The surface covered by the binder was mostly helical. At one end lay an arginine, a phenylalanine and several glutamates; in between, a methionine and a proline; at the other end, a polar stretch of glutamines, a lysine and acidic side chains. It belonged to fungal mitochondrial cytochrome c oxidase subunit 6, and the binder was a nanobody.

Target sequence: MSHSQDRNNFESFNEKYEKFFKNVEDLFELQRGLNNAFAYDFVPMPSVIEEALRAARRVNDFPTAVRIFEGIKHKVKNKKQYQQYLDELKSLREELGISLKEELM

Starting nanobody: QVQLQESGGGLVQAGGSLRLSCAASGRTSYIQTMGWFRQAPGKEREFVAAISRSGVYIKYVDSVKGRFTISRDNSKNTVYLEMNSLKPEDTAVYYCGAILAIVDDYDDEEKYDYWGQGTQVTVSS

Predicted starting complex, target first:
């Protein structure tokens, strides 16, 4: 019971942004959506991040894809959680040819 | 919302095997981690095993390591617990749980957002 409202808000947040990123075709709208999503006290689920990354590929903006991962890195509680995101998204990163900031040396 | 339904419980002799299933329905694309807990009569619910959506992160309680295997079929939205070399101490109601977000502590029952109704496992000597 203690998490019922937060659970519902988290589910609605992820549903909203999954749909948004699935349908966005403009770089400015993508960047605005990312700013809005990351302003929440939630970290988007890997499934929502997948759609954001596909949107970044669709608009052909590689820097936005890199910035999505930097956003996750800053929002999670620790490095272990960030690594979990990286592992859950590994197949998609390889499919899309996305490099992390730390890999761009 | 997510609904979880366990199945596969029953009566088995010590040393036997049993396979539990937990089917998720509803908004299953938002489930990051699924796990199993158990509760024997008069005891607190205790962690058994958990698995992440990719299967990369798996955790077991020490007392079941080497005997139990957790696995997940995302195409069926189902998690499994294969229980081998069963002991009377494994007798409990087994509950399936789901976590929506990335968390540190898969073994913390307070992190689980949804629970099934439970399935009874009885191991006779």
């Amino acid at each position: 019971m203690s998490h019922s409202q937060d659970r519902n808000n988290f589910e609605s947040f992820n549903e909203k942004y999954e749909k948004f990123f699935k349908n966005v075709e403009d770089l400015f709208e993508l960047q605005r959506g990312l700013n809005n999503a990351f302003a929440y006290d939630f970290v988007p689920m890997p499934s929502v991040i997948e759609e954001a990354l596909r949107a970044a590929r669709r608009v052909n903006d590689f820097p936005t894809a890199v910035r999505i991962f930097e956003g996750i890195k800053h929002k999670v509680k620790n490095k272990k959680q960030y690594q979990q995101y990286l592992d859950e998204l590994k197949s998609l990163r390889e499919e899309l040819g996305i490099s992390l900031k730390e890999e761009l040396m | 919302q997510v609904q979880l339904q366990e199945s596969g419980g029953g009566l088995v002799q010590a040393g036997g095997s049993l396979r539990l299933s937990c089917a998720a329905s509803g908004r299953t694309s938002y489930i990051q981690t699924m796990g199993w807990f158990r509760q024997a009569p008069g005891k607190e619910r205790e962690f058994v095993a958990a698995i992440s959506r990719s299967g990369v992160y798996i955790k077991y309680v020490d007392s079941v390591k080497g005997r139990f295997t957790i696995s997940r079929d995302n195409s069926k939205n189902t998690v499994y617990l294969e229980m081998n070399s069963l002991k009377p101490e494994d007798t409990a109601v087994y509950y399936c749980g789901a976590i929506l977000a990335i968390v540190d502590d898969y073994d913390d029952e307070e992190k689980y957002d949804y629970w099934g109704q439970g399935t009874q496992v009885t191991v006779s000597s």

All structures were computed, and every outcome reflects a prediction about the interface, not a measured affinity. Numbering runs sequentially along each chain, without an antibody scheme. Each trial edited the best nanobody so far, called the incumbent, and was compared with it.

Trial 1 made Y57->Q in CDR2, where the tyrosine lay against target Q84 and D87 and hydrogen-bonded to D87. The edit was predicted to be tolerated, with no gain, and was not kept. Glutamine preserved the hydrogen bond without the packing, suggesting that the ring brought little net benefit.

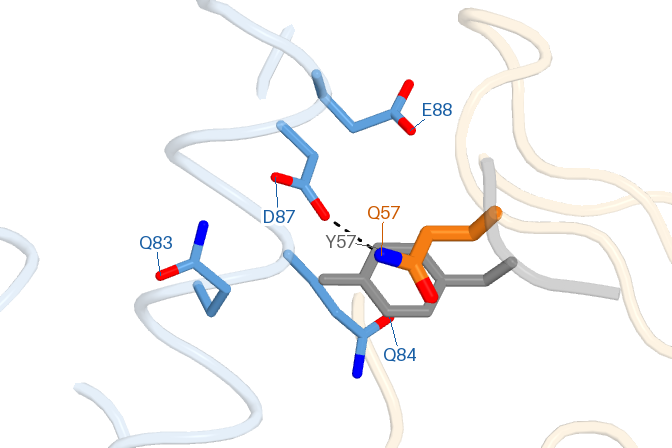
Y57->Q beside target Q84, D87 and E88, with the old side chain gray, the new one orange and target residues blue. The close-ups each come from a single predicted structure, whose polar contacts are dashed; the description keeps to bonds found in a majority of the models.

Trial 2 tested D113->W in CDR3. The aspartate touched target R7 and bonded to it through the backbone. The variant scored level with the incumbent, which stayed. Tryptophan rested on target R7 and F10, but the backbone bond disappeared, as did packing by binder L100 and Y114 on that patch. The large ring seemed merely to replace its neighbours' contacts.

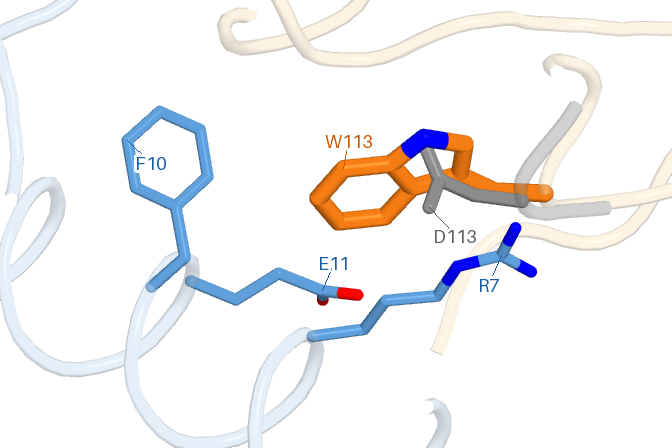
D113->W with target R7, F10 and E11.

In trial 3, I31->N replaced a CDR1 residue that grazed target M45. Predicted binding was stronger, and the variant became the incumbent. Asparagine found no steady partner, while binder Y30 lost its hydrogen bond to target E18 and binder L100 left target R7. These contacts did not explain the gain.

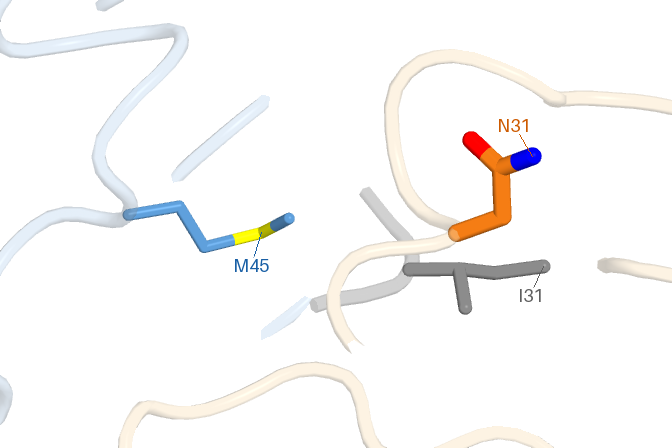
I31->N near target M45.

Trial 4, A101->V, enlarged a CDR3 side chain that sat against target F10. It scored below the incumbent and was dropped. Valine still met F10, and binder L100 regained target R7, but binder D104 stopped packing against target Q81. Branching so near the backbone may have fitted this part of the loop poorly.

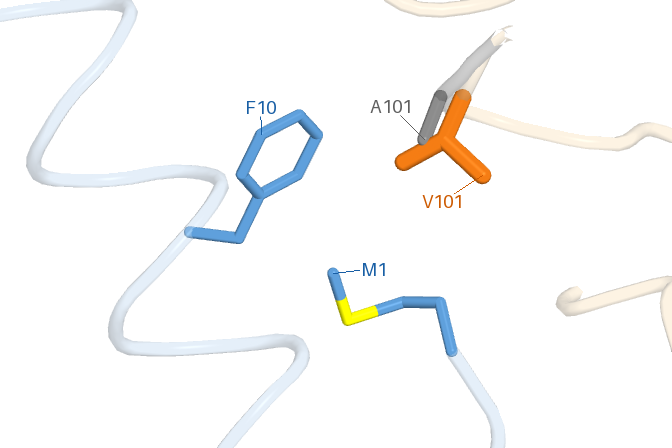
A101->V with target M1 and F10.

Trial 5 made D104->T in CDR3. The aspartate hydrogen-bonded to target N78 and Q81, leaned on Q81 and formed a backbone bond with target K80. The edit was predicted to be damaging and was discarded. Threonine only rested against K80, although binder I102 traded its packing on Q81 for a backbone bond. A carboxylate can accept hydrogen bonds from both target amides, a role the hydroxyl probably could not fill.

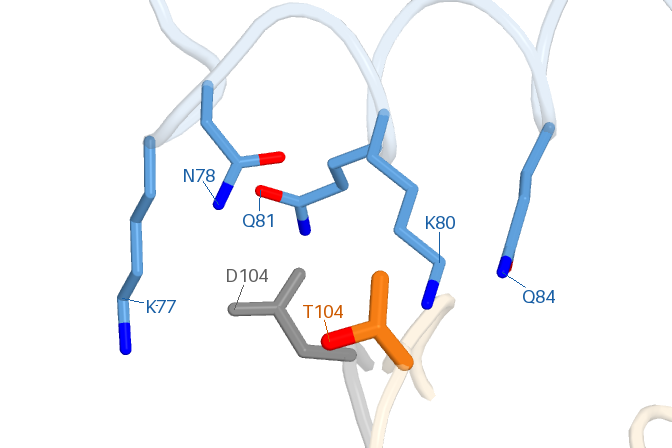
D104->T among target N78, K80, Q81 and Q84.

Trial 6 applied Y57->N to the CDR2 tyrosine that covered target Q84 and D87 and bonded to the latter. This design scored above the incumbent and replaced it, now carrying N31 and N57. Asparagine retained just the hydrogen bond to D87. Glutamine had done the same without benefit, so removing the ring was an incomplete explanation; the shorter amide may have fitted better, or binder N31 may have mattered.

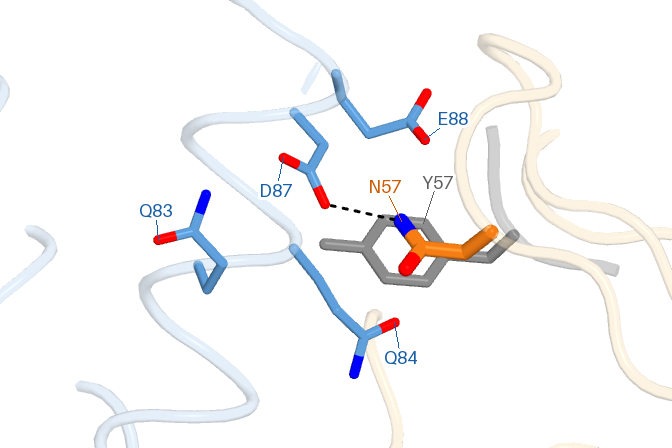
Y57->N beside target Q84, D87 and E88.

In trial 7, L100->V shortened a CDR3 residue lying against target F10 and E11. Predicted binding was weaker, so leucine stayed. Valine kept F10 but exchanged E11 for target M45. Binder R53 lost a salt bridge to target E88, while binder Y30 and Q32 gained contacts. Leucine's longer reach probably suited the target's first helix better.

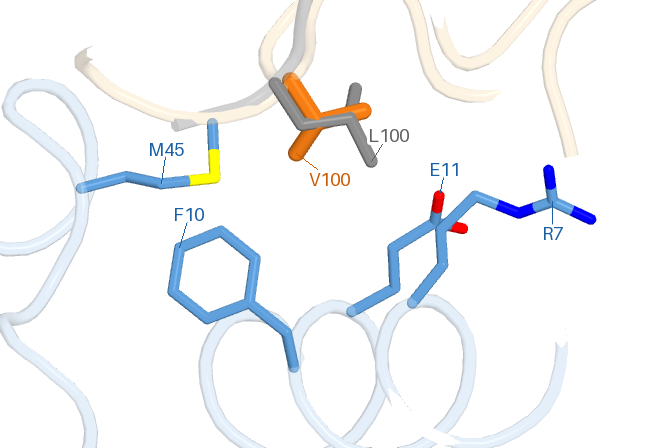
L100->V with target R7, F10, E11 and M45.

Trial 8, K111->A, removed a CDR3 lysine with no lasting target contact. Predicted binding was essentially unchanged, and the edit was set aside. Alanine also had no partner, consistent with a position outside the interface. Elsewhere, binder D105 gained a salt bridge to target K80, and binder D104 lost packing against target Q81.

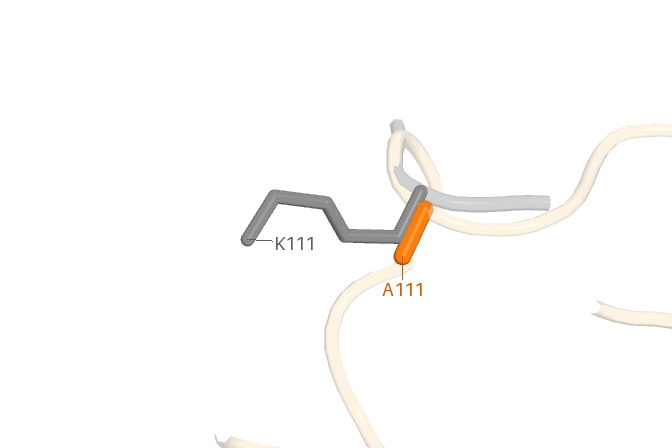
K111->A, with no target residue close enough to be drawn.

Trial 9 tested S54->A in CDR2, where serine engaged target E88 through packing and both backbone and side-chain hydrogen bonds. The variant scored about the same and was not adopted. Alanine kept everything except the hydroxyl's bond, which therefore appeared dispensable.

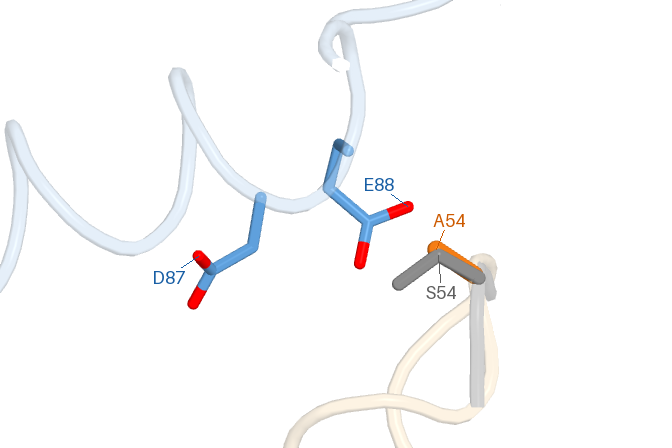
S54->A next to target D87 and E88.

Trial 10 combined N31->I + N57->Y + Y106->L. Binder N31 had no steady contact, N57 bonded to target D87, and Y106 in CDR3 both touched and hydrogen-bonded to target Q84. The set was predicted to be damaging, and the incumbent stood. Isoleucine brushed target M45 and the restored tyrosine recovered its original contacts, but leucine lost Q84. Binder R53 also lost salt bridges to target E50 and E88. No single edit could be assigned the cost.

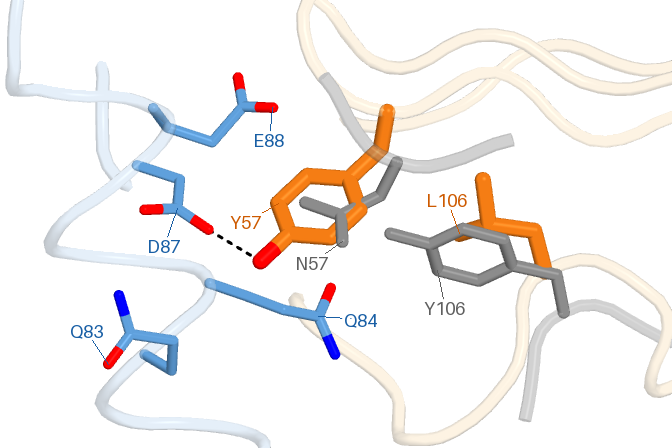
N57->Y + Y106->L with target Q84, D87 and E88.

Trial 11 joined V56->A + N57->Y + A101->P. In CDR2, V56 rested on target D87 and N57 bonded to it, while in CDR3, A101 met target F10. Predicted binding was far weaker, and nothing was kept. The modelled nanobody shifted: proline lay on target M45 and P46, binder N31 bonded to target S47, and the tyrosine only skimmed target Q84, though A56 still touched D87. Binder L100 lost target E11, and binder D113 its backbone bond to target R7. A loosened hold on the first helix was a plausible cause.

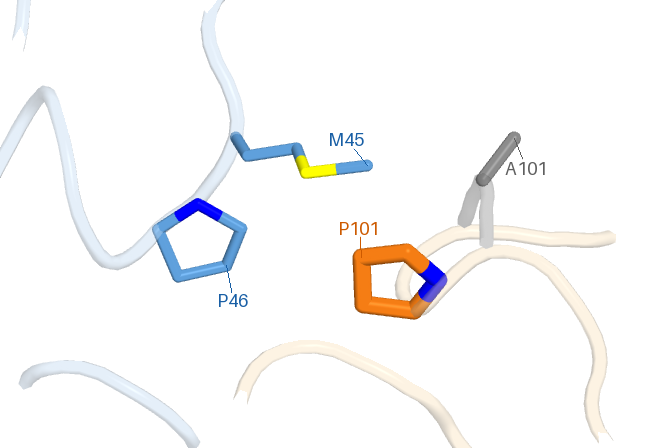
A101->P with target M45 and P46, the old binder laid onto the new pose.

Trial 12 used only V56->A + A101->P, at the residues touching target D87 and F10, respectively. The pair scored below the incumbent and was dropped. Both new side chains kept the old partners, so the contacts offered no explanation.

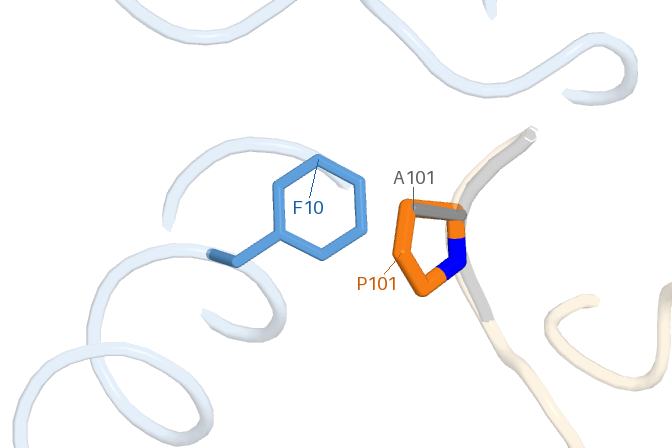
A101->P beside target F10.

Trial 13 made the reversion N31->I alone, at the CDR1 asparagine that lacked a steady partner. It scored far below the incumbent and was rejected. Isoleucine lightly touched target M45, and binder Y30 and Q32 gained packing, but binder R53 lost its salt bridges to target E50 and E88. That indirect loss may have been costly in this sequence background.

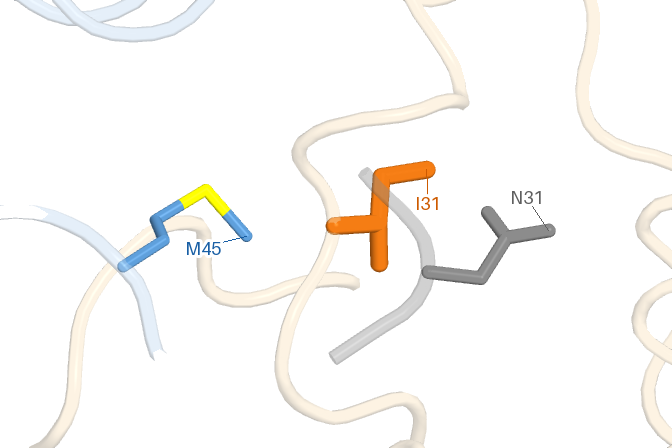
N31->I near target M45.

Trial 14 combined N31->I + V56->A + Y106->L. The asparagine had no stable contact, the valine lay on target D87, and the tyrosine packed and bonded with target Q84. The set was predicted to be tolerated but did not displace the incumbent. Alanine kept D87, while isoleucine and leucine made glancing contact with target M45 and Q84. Binder R53 again lost its bridges, and N57 its bond to D87, but binder R27 gained a salt bridge to target E11 and a hydrogen bond to target S12, perhaps compensating.

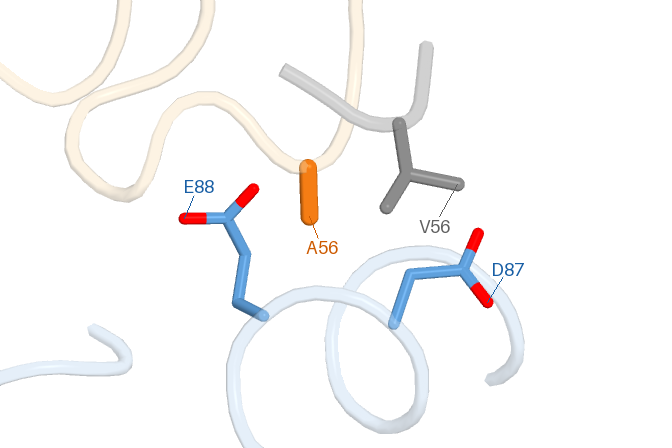
V56->A with target D87 and E88.

Trial 15 brought together N31->I + V56->A + A101->P, changing the unpartnered asparagine and the residues against target D87 and F10. The combination was predicted to be advantageous, and all three edits were carried forward. Alanine and proline kept those partners, and isoleucine grazed target M45. The binder's R53 bridges and N57 bond to D87 were lost, but its R27 packed and formed a salt bridge with target E11, and its Y30 met target N14. The reversion alone and the other two edits as a pair had each been damaging, so the benefit depended on the combination, possibly through better seating of CDR1.

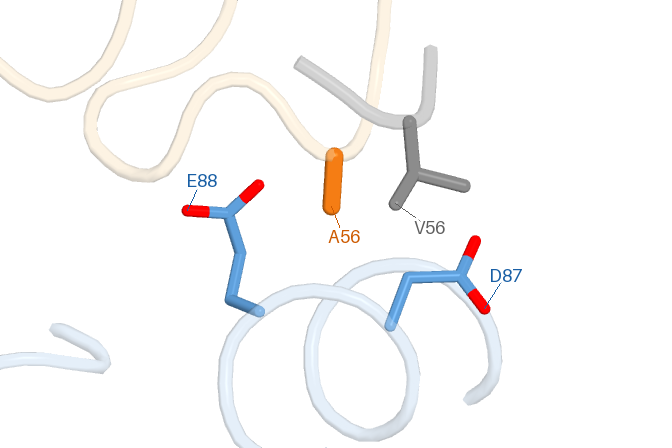
V56->A alongside target D87 and E88.

Trial 16 made Y106->L + K111->A in CDR3. The tyrosine lay against target Q84 and hydrogen-bonded to it; the lysine had no regular partner. Predicted binding was stronger, and both edits were kept. Leucine scarcely reached Q84, and alanine remained without a partner. Binder Y30 gained packing against target E18, while binder D104 lost its packing against target Q81. These changes did not clearly explain the gain, and K111->A had been neutral only in a different background, so neither edit could take sole credit.

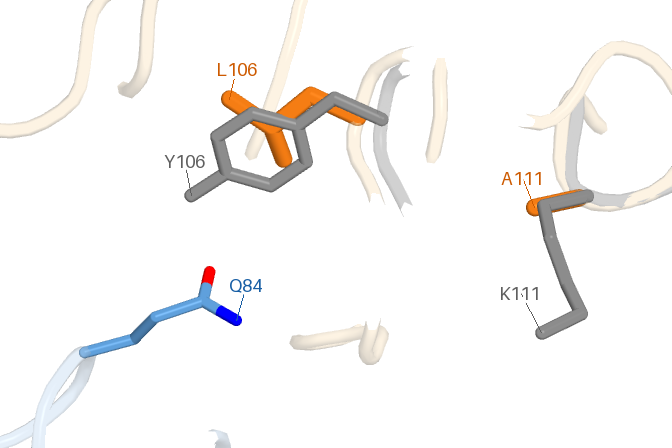
Y106->L + K111->A with target Q84.

That variant was the best overall, with a confidently modelled interface and far stronger predicted binding than the start. Position 31 had returned to isoleucine, leaving the net edits V56->A + Y57->N + A101->P + Y106->L + K111->A.

Final nanobody: QVQLQESGGGLVQAGGSLRLSCAASGRTSYIQTMGWFRQAPGKEREFVAAISRSGANIKYVDSVKGRFTISRDNSKNTVYLEMNSLKPEDTAVYYCGAILPIVDDLDDEEAYDYWGQGTQVTVSS

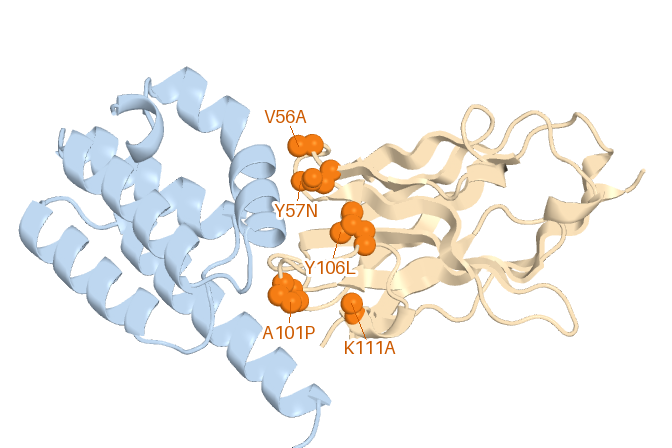
The whole final complex, with the target pale blue, the binder pale orange and side chains that differ from the start as orange spheres.

The predictions favored a binder whose CDR3 spanned the site. They preferred leucine to valine at position 100, against target R7, F10 and E11, and aspartate to threonine at 104, facing target N78 and Q81. Position 101 suited a compact residue on target F10: alanine, or proline when accompanied by I31 and A56. In CDR2, they favored a short amide at 57 near target D87 and E88, and accepted serine or alanine at 54, with its backbone bond to E88.

Other binder residues carried the modelled interface but were never edited, so their preferences remained untested. R27 supplied positive charge to target E11 and E15, Y30 laid an aromatic ring along the same helix, and Y114 engaged target R7 and E11. I102 gave hydrophobic bulk against target P46 and Y85, V103 made a backbone bond to target Q84, D105 paired with target K80, and Q32 and S52 bonded to target E88.

The predictions disfavored the beta-branched replacements tried at binder positions 100, 101 and 104, and gave no reward for tryptophan at 113. They also argued against judging positions 31, 56 and 101 separately, since edits that weakened predicted binding apart strengthened it together.